Designing a minibinder against a HEPN domain-containing protein

The target is a HEPN domain-containing protein from unclassified Candidatus Aminicenantes, and the sequence here may be a single domain of it.

Target sequence: MQKVERWRIKQLESNLKDIASLLLKFGHPEWANVFLHYAEEAQGIYLARRFPVWQLKNLIRNIRFCFKQSSSLFNIPLQVIHNGRQSQKEIELVAEFHSLFHLLAELEEKLKEKIH

Starting binder, 89 residues: SGLREQIRQRRIVIRLLAQTIELLRRLLARTQREAEEQGASEEIEERIEDIKNQIAFAKRMQGKLKEQIEEFEEELRRYRRQGIPPPDD

Backbone model:
């Protein structure tokens, strides 16, 4: 029995969509499409009548795979752009990754908890 | 000023990333204890590697932000040496 609240899945979908939007603005459309695909998977999990525990576990695993050190995502440039162009969006992207890592850890902990 | 605000925001995000790294270190230690107690499996070893990769990613982001702060601080020093206020944009 799992103890994952559905609102956490909606939060995951929103987080992934925000990352994708920022990646597109930074000129990384292939990575943006990857995160949009995972956001669609999260939406499917959120809307499912029966909570699909296996699909969520697989989604978490696939998202983590994006952060392998050999991945081009690992080396995405954060560039300082004088006069405010793009620099604030770089901070937002890093903050979204921070939020994502916390959410993934929380979801895994909830998946391990037993419900009476 | 604009430069000082950009430094402040980056310091905030560096602190947030430190919290993420600490969370992930605790998760890693627990997962490594599970591997010792239950015997290593391909699944547990993959999870350990994934957590290590997340830590490395967060540390790399911190490093990039620290480099940006150094650039902003040098720019502030240049304005101070010239006796002019830094741009507010």
């Amino acid at each position: 029995m799992q103890k994952v609240e559905r609102w956490r899945i909606k939060q995951l979908e929103s987080n992934l969509k925000d990352i994708a939007s920022l990646l597109l603005k930074f000129g990384h459309p292939e990575w943006a499409n990857v995160f949009l695909h995972y956001a669609e998977e999260a939406q499917g999990i959120y809307l499912a009548r029966r909570f699909p525990v296996w699909q969520l576990k697989n989604l978490i695993r696939n998202i983590r795979f994006c952060f392998k050190q050999s991945s081009s995502l690992f080396n995405i440039p954060l560039q300082v752009i004088h006069n405010g162009r793009q620099s604030q969006k770089e901070i937002e992207l890093v903050a979204e990754f921070h939020s994502l890592f916390h959410l993934l850890a929380e979801l895994e902990e909830k998946l391990k908890e037993k419900i009476h | 000023s604009g430069l000082r605000e950009q430094i402040r925001q980056r310091r905030i995000v560096i602190r947030l990333l430190a919290q993420t790294i600490e969370l992930l270190r605790r998760l890693l230690a627990r997962t490594q204890r599970e591997a010792e107690e239950q015997g290593a499996s391909e699944e547990i070893e993959e999870r350990i590697e994934d957590i290590k990769n997340q830590i490395a990613f967060a540390k790399r982001m911190q490093g990039k932000l620290k480099e940006q702060i150094e650039e902003f601080e040098e720019e502030l020093r240049r304005y101070r040496r010239q006796g002019i206020p830094p741009p507010d944009d």

The site spans helices and loops of the target. Its aromatic center includes F67, F74, F97, H98, F101 and H102, with nonpolar L78, V80, I91 and V94 toward one end and charged R64, E108, E109 and K112 toward the other. The binder meets it with helices 1 and 2.

Every structure and binding verdict here is computed, and none is measured. Each variant is built on and compared with the baseline, the best design so far, which changes only when a variant improves on it.

1. Problem: Binder R10, in helix 1, rests against target I91. Should R10F be considered a predicted gain-of-binding variant? Solution: No, it is predicted to lose binding. F10 still meets I91, while binder K64 loses its hydrogen bond to the target I76 backbone. A rigid ring may fit less easily than a flexible chain, but the contacts leave the cause open.

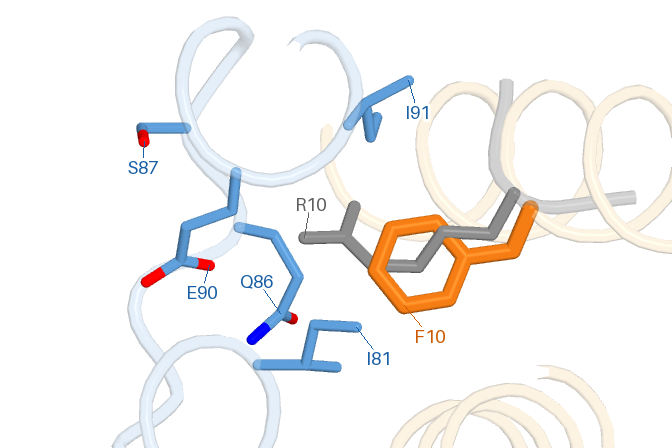
R10F near target Q86, E90 and I91, with the old side chain gray, the new one orange and target residues blue. Each close-up shows one of several predicted models, with close polar atoms joined by dashes; the description keeps to bonds found in a majority of the models.

2. Problem: Binder L16, in helix 1, contacts target H98, and binder R60, in helix 2, lies against target F74, hydrogen-bonding to its backbone and to N75. Could L16R with R60Y cost the binder some grip? Solution: Yes, the modelled grip loosens. The new residues keep the H98 and F74 contacts, but the N75 bond goes. Binder N53 and K64 also lose hydrogen bonds, and binder A56 leaves F74. These scattered losses may add up, though neither mutation can be singled out.

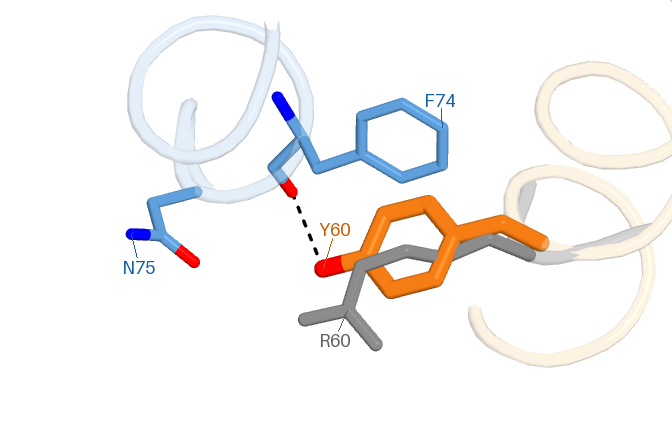
R60Y beside target F74 and N75.

3. Problem: Binder L23, in helix 1, sits against target H102 and A105. Choose one label for L23S: beneficial, detrimental or neutral. Solution: Strongly detrimental, by prediction. S23 only grazes H102, and binder N53 loses its hydrogen bond to target Q69. Serine is probably too short to cover this surface, and new packing by binder L24, R30 and A58 does not compensate.

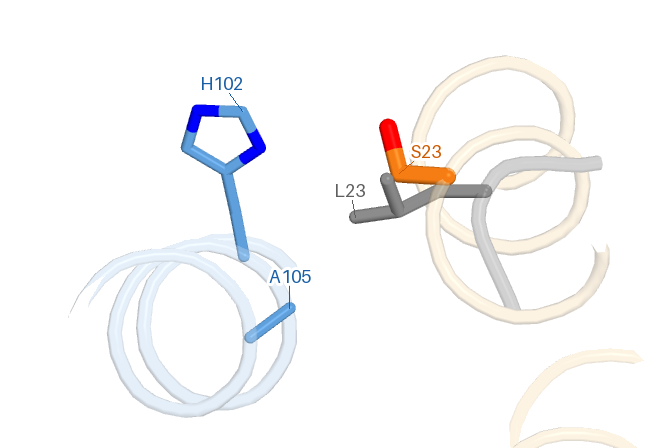
L23S beside target H102 and A105.

4. Problem: Binder E22, in helix 1, and A58, in helix 2, have no lasting target contact. True or false: E22Q with A58V binds less tightly than the baseline in the model. Solution: False; predicted binding is roughly equal. Q22 stays unengaged, while V58 reaches target F101, a nonpolar contact that may be too modest to matter.

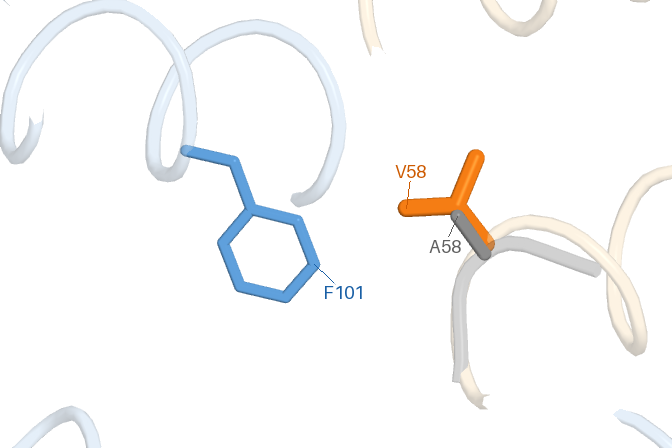
A58V beside target F101.

5. Problem: Binder Q19, in helix 1, brushes target H102. Is Q19E expected to be worse at binding than the baseline? Solution: No, the predictions are comparable. E19 skims H102 too, so the added charge probably lies too far toward the rim to count.

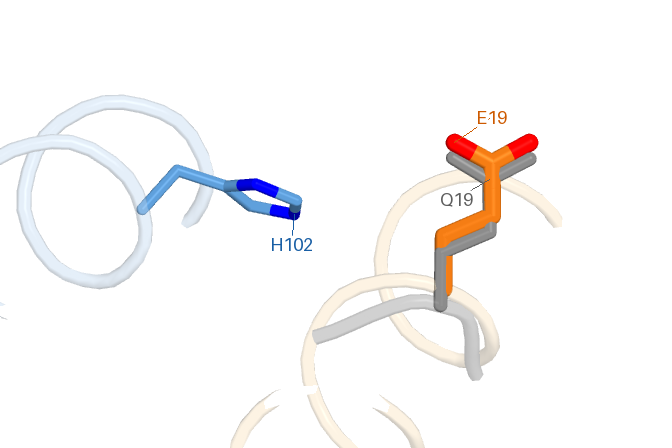
Q19E beside target H102.

6. Problem: Binder K64, in helix 2, hydrogen-bonds to the target I76 backbone and leans on target L78. Should K64R be considered a predicted gain of binding? Solution: No, computed binding is about unchanged. The arginine keeps the L78 packing without the hydrogen bond, suggesting that this bond is dispensable.

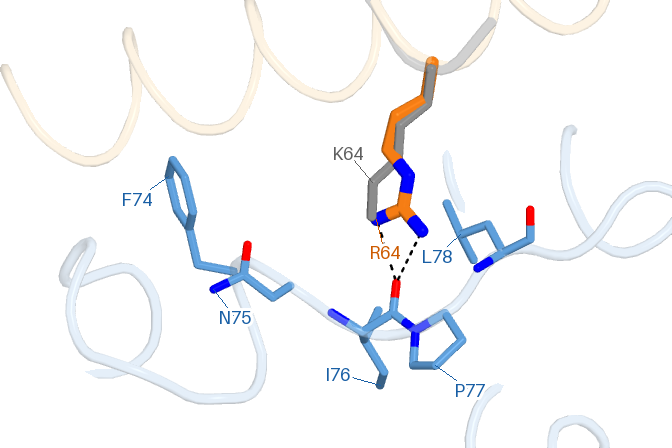
Binder K64R beside target I76, P77 and L78.

7. Problem: Binder E75, in helix 2, just reaches target H82. Could E75A cost some grip? Solution: No, the predicted grip stays as before. A75 has no regular partner, and binder Q9 picks up packing against target I91. The glutamate apparently contributes little.

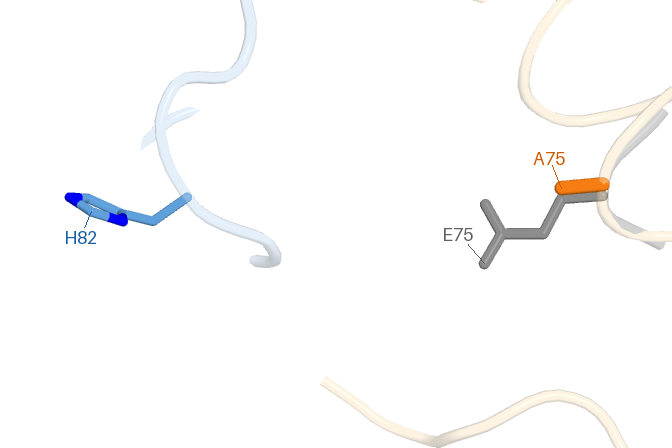
E75A near target H82.

8. Problem: In helix 2, binder N53 touches target K68 and hydrogen-bonds to Q69, while binder Q54 touches target R64 and F101 and hydrogen-bonds to R64. Choose one label for N53W with Q54Y: beneficial, detrimental or neutral. Solution: Severely detrimental in the prediction. The binder cannot be placed reliably, so its contacts are unknown. Adjacent bulky rings may crowd the interface, but either alone could be responsible.

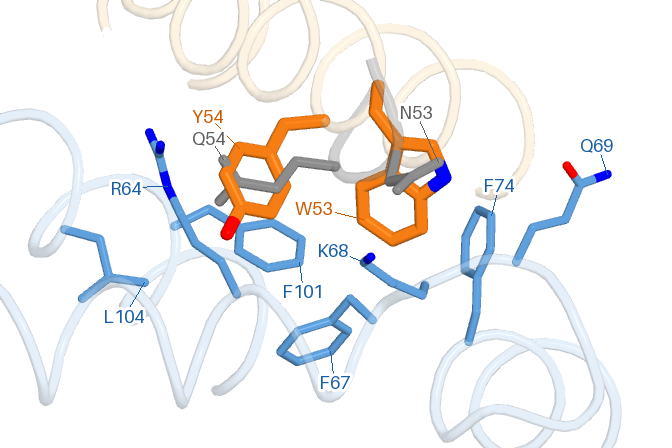
N53W and Q54Y among target R64, K68, Q69 and F101.

9. Problem: Binder Q54 lies against target F101 and R64, hydrogen-bonding to the latter. True or false: Q54M is predicted to bind less tightly than the baseline. Solution: False; it is predicted to bind more tightly and becomes the baseline. M54 gives up the hydrogen bond, keeps the packing and adds target F67. Removing a polar amide from beside these phenylalanines is probably worth more than the bond.

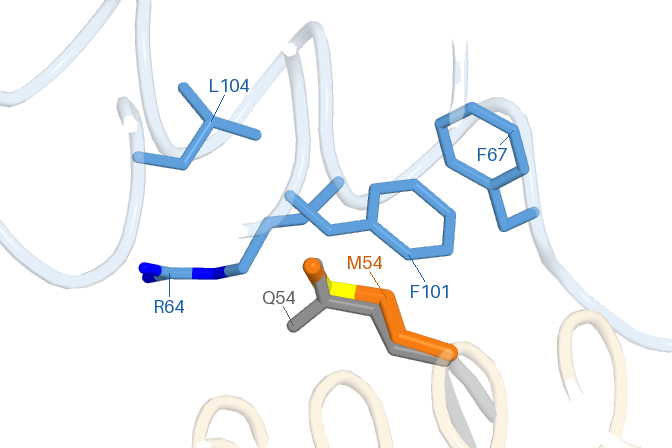
Q54M among target R64, F67, F101 and L104.

10. Problem: Binder L23 covers target H102 and A105, while binder A58 has no consistent partner. Is L23K with A58L expected to be worse at binding than the baseline? Solution: No, it is predicted to be better, and both mutations are carried forward. K23 retains leucine's contacts, reaches target E106 and forms a salt bridge with E109. L58 meets target F101, and binder M54 shifts from target F67 to L104. Lysine's long stem can plausibly pack while its tip pairs with an acid, and L58 may bury more aromatic surface, but their contributions cannot be separated.

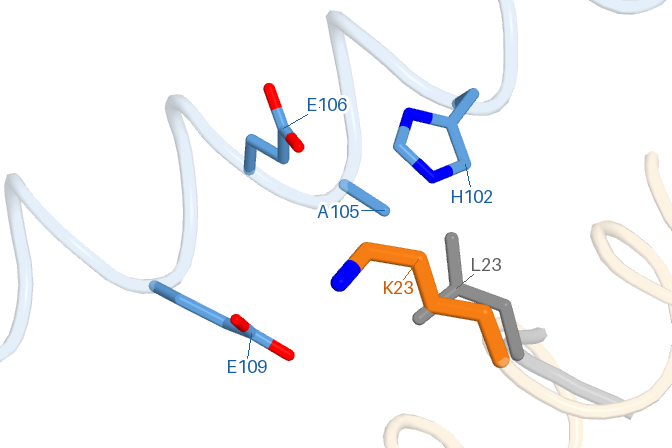
L23K beside target H102, A105, E106 and E109.

11. Problem: In helix 2, binder F57 nestles among target F67, F74, F97 and F101, while binder E71 is unengaged. Should F57Y with E71L be considered a predicted gain of binding? Solution: No, predicted binding falls sharply. Y57 meets the same rings, L71 finds no stable partner, and binder R60 gains a hydrogen bond to the F74 backbone. These contacts do not explain the loss. Burying tyrosine's hydroxyl in a nonpolar pocket is a plausible cause, though E71L cannot be excluded.

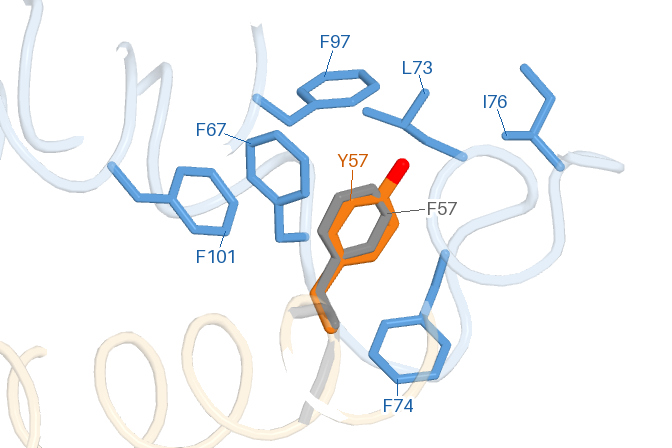
F57Y among target F67, F74, F97 and F101.

12. Problem: Binder T20, in helix 1, hydrogen-bonds to target H98 and touches F101 and H102, while binder M54 contacts target R64, F101 and L104. Could T20Q with M54L cost some grip? Solution: Yes, the predicted grip loosens greatly. No dependable bound arrangement emerges. The longer glutamine or the branched leucine may fit poorly around F101, but the pair cannot tell us which.

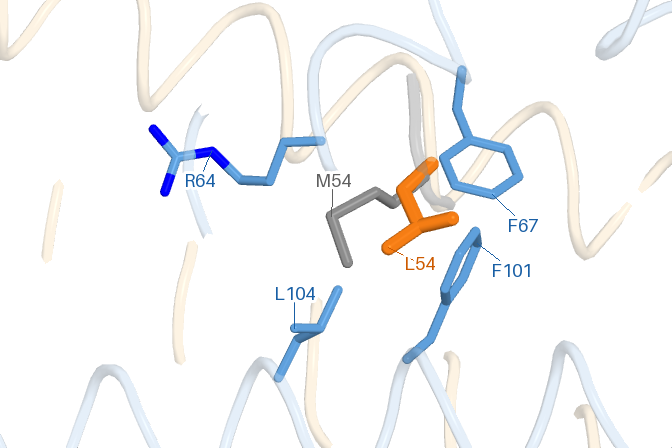
M54L near target R64, F101 and L104, with the variant overlaid on the earlier design's pose.

13. Problem: Binder M54 lies against target R64, F101 and L104, and binder E71 makes no lasting contact. Choose one label for M54A with E71Q: beneficial, detrimental or neutral. Solution: Beneficial, by prediction, and both join the baseline. A54 touches only F101, and Q71 reaches target V80. Binder R47 gains a salt bridge to target E108, and binder R60 a hydrogen bond to the target F74 backbone. Binder D50 loses its salt bridge to target R64, and binder L24 and K64 lose packing. A smaller residue may let helix 2 settle differently, though either mutation could supply the gain.

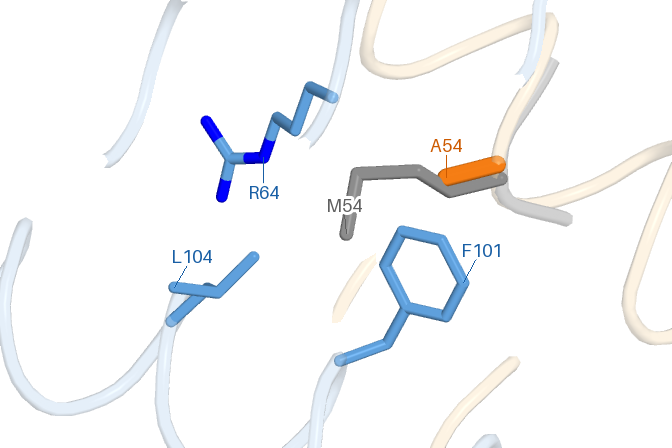
M54A beside target R64, F101 and L104.

14. Problem: Binder L24, in helix 1, grazes target F101 and A105, while binder R60 touches target F74 and bonds to its backbone. True or false: L24H with R60M is predicted to bind less tightly than the baseline. Solution: False; modelled binding is roughly equal. H24 hydrogen-bonds to target R64 and meets F101, while M60 loses the backbone bond but lies along target F74, P77 and L78. Binder T20, F57 and M61 gain packing as L17, K23 and L27 lose some, so the changes may cancel.

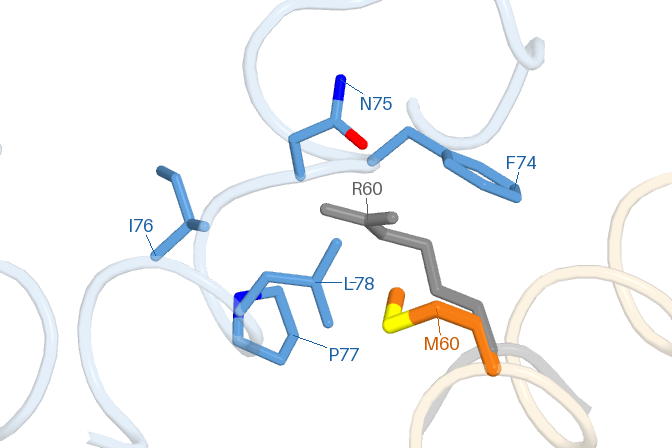
R60M beside target F74, P77 and L78.

15. Problem: In helix 2, binder R47 pairs with target E108 near the like-charged target K112, and binder K64 now only brushes target L78. Is R47M with K64R expected to be worse at binding? Solution: No, the predictions are comparable. M47 rests against E108 and the new arginine against L78. Binder R30 and E34 gain packing with K112, while binder R30 loses its salt bridge to target E109 and binder R60 its backbone bond. Added packing and reduced repulsion may offset the lost polar contacts.

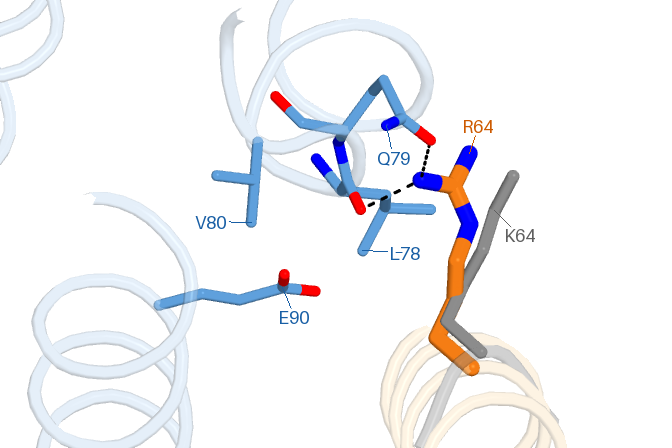
Binder K64R near target L78, Q79 and V80.

16. Problem: Binder R10 touches target I91, while D89, in the binder's terminal loop, has no regular partner. Should R10M with D89R be considered a predicted gain of binding? Solution: No, the computed effect is neutral. M10 keeps the I91 contact, and R89 only skims target R85. This suggests that position 10 needs a flexible chain more than a charge.

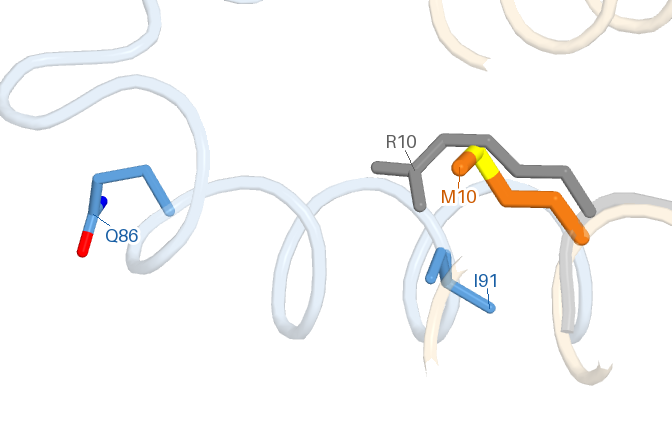
R10M beside target Q86 and I91.

The best design is variant 13, which carries L23K, Q54A, A58L and E71Q relative to the start and is predicted to bind far better than that design.

Final sequence: SGLREQIRQRRIVIRLLAQTIEKLRRLLARTQREAEEQGASEEIEERIEDIKNAIAFLKRMQGKLKEQIEQFEEELRRYRRQGIPPPDD

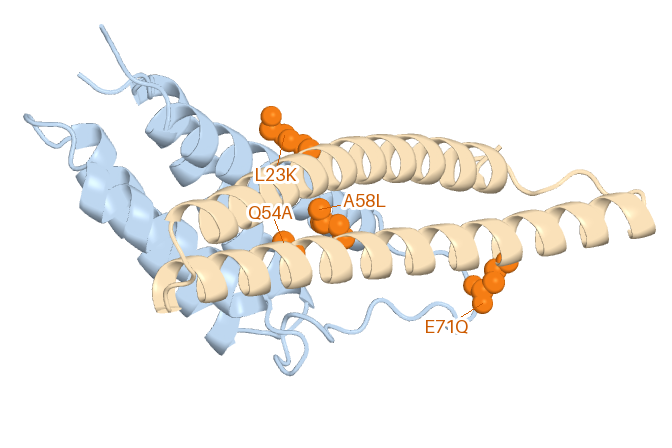
The final complex, with the target pale blue, the binder pale orange and side chains that differ from the start as orange spheres.

The predictions favor a binder that covers the target's aromatic center with closely fitting nonpolar side chains: phenylalanine at 57 in the phenylalanine pocket, with leucine at 58 and alanine at 54 against target F101. Methionine at 54 also improves on glutamine, the only gain traced to a single mutation. On helix 1, they favor keeping threonine at 20 by target H98 and a long side chain at 23, where lysine both packs and reaches target E109. Toward the edge, the preferred design has a flexible chain at 10 against target I91 and glutamine at 71 against target V80, while binder positions 19, 22, 64, 75 and 89 tolerate the substitutions tried.

The predictions argue against serine at binder position 23 and phenylalanine at 10. With less certainty, because the mutations come in pairs, they also disfavor large rings at 53 and 54, tyrosine at 57 with leucine at 71, glutamine at 20 with leucine at 54, and arginine at 16 with tyrosine at 60.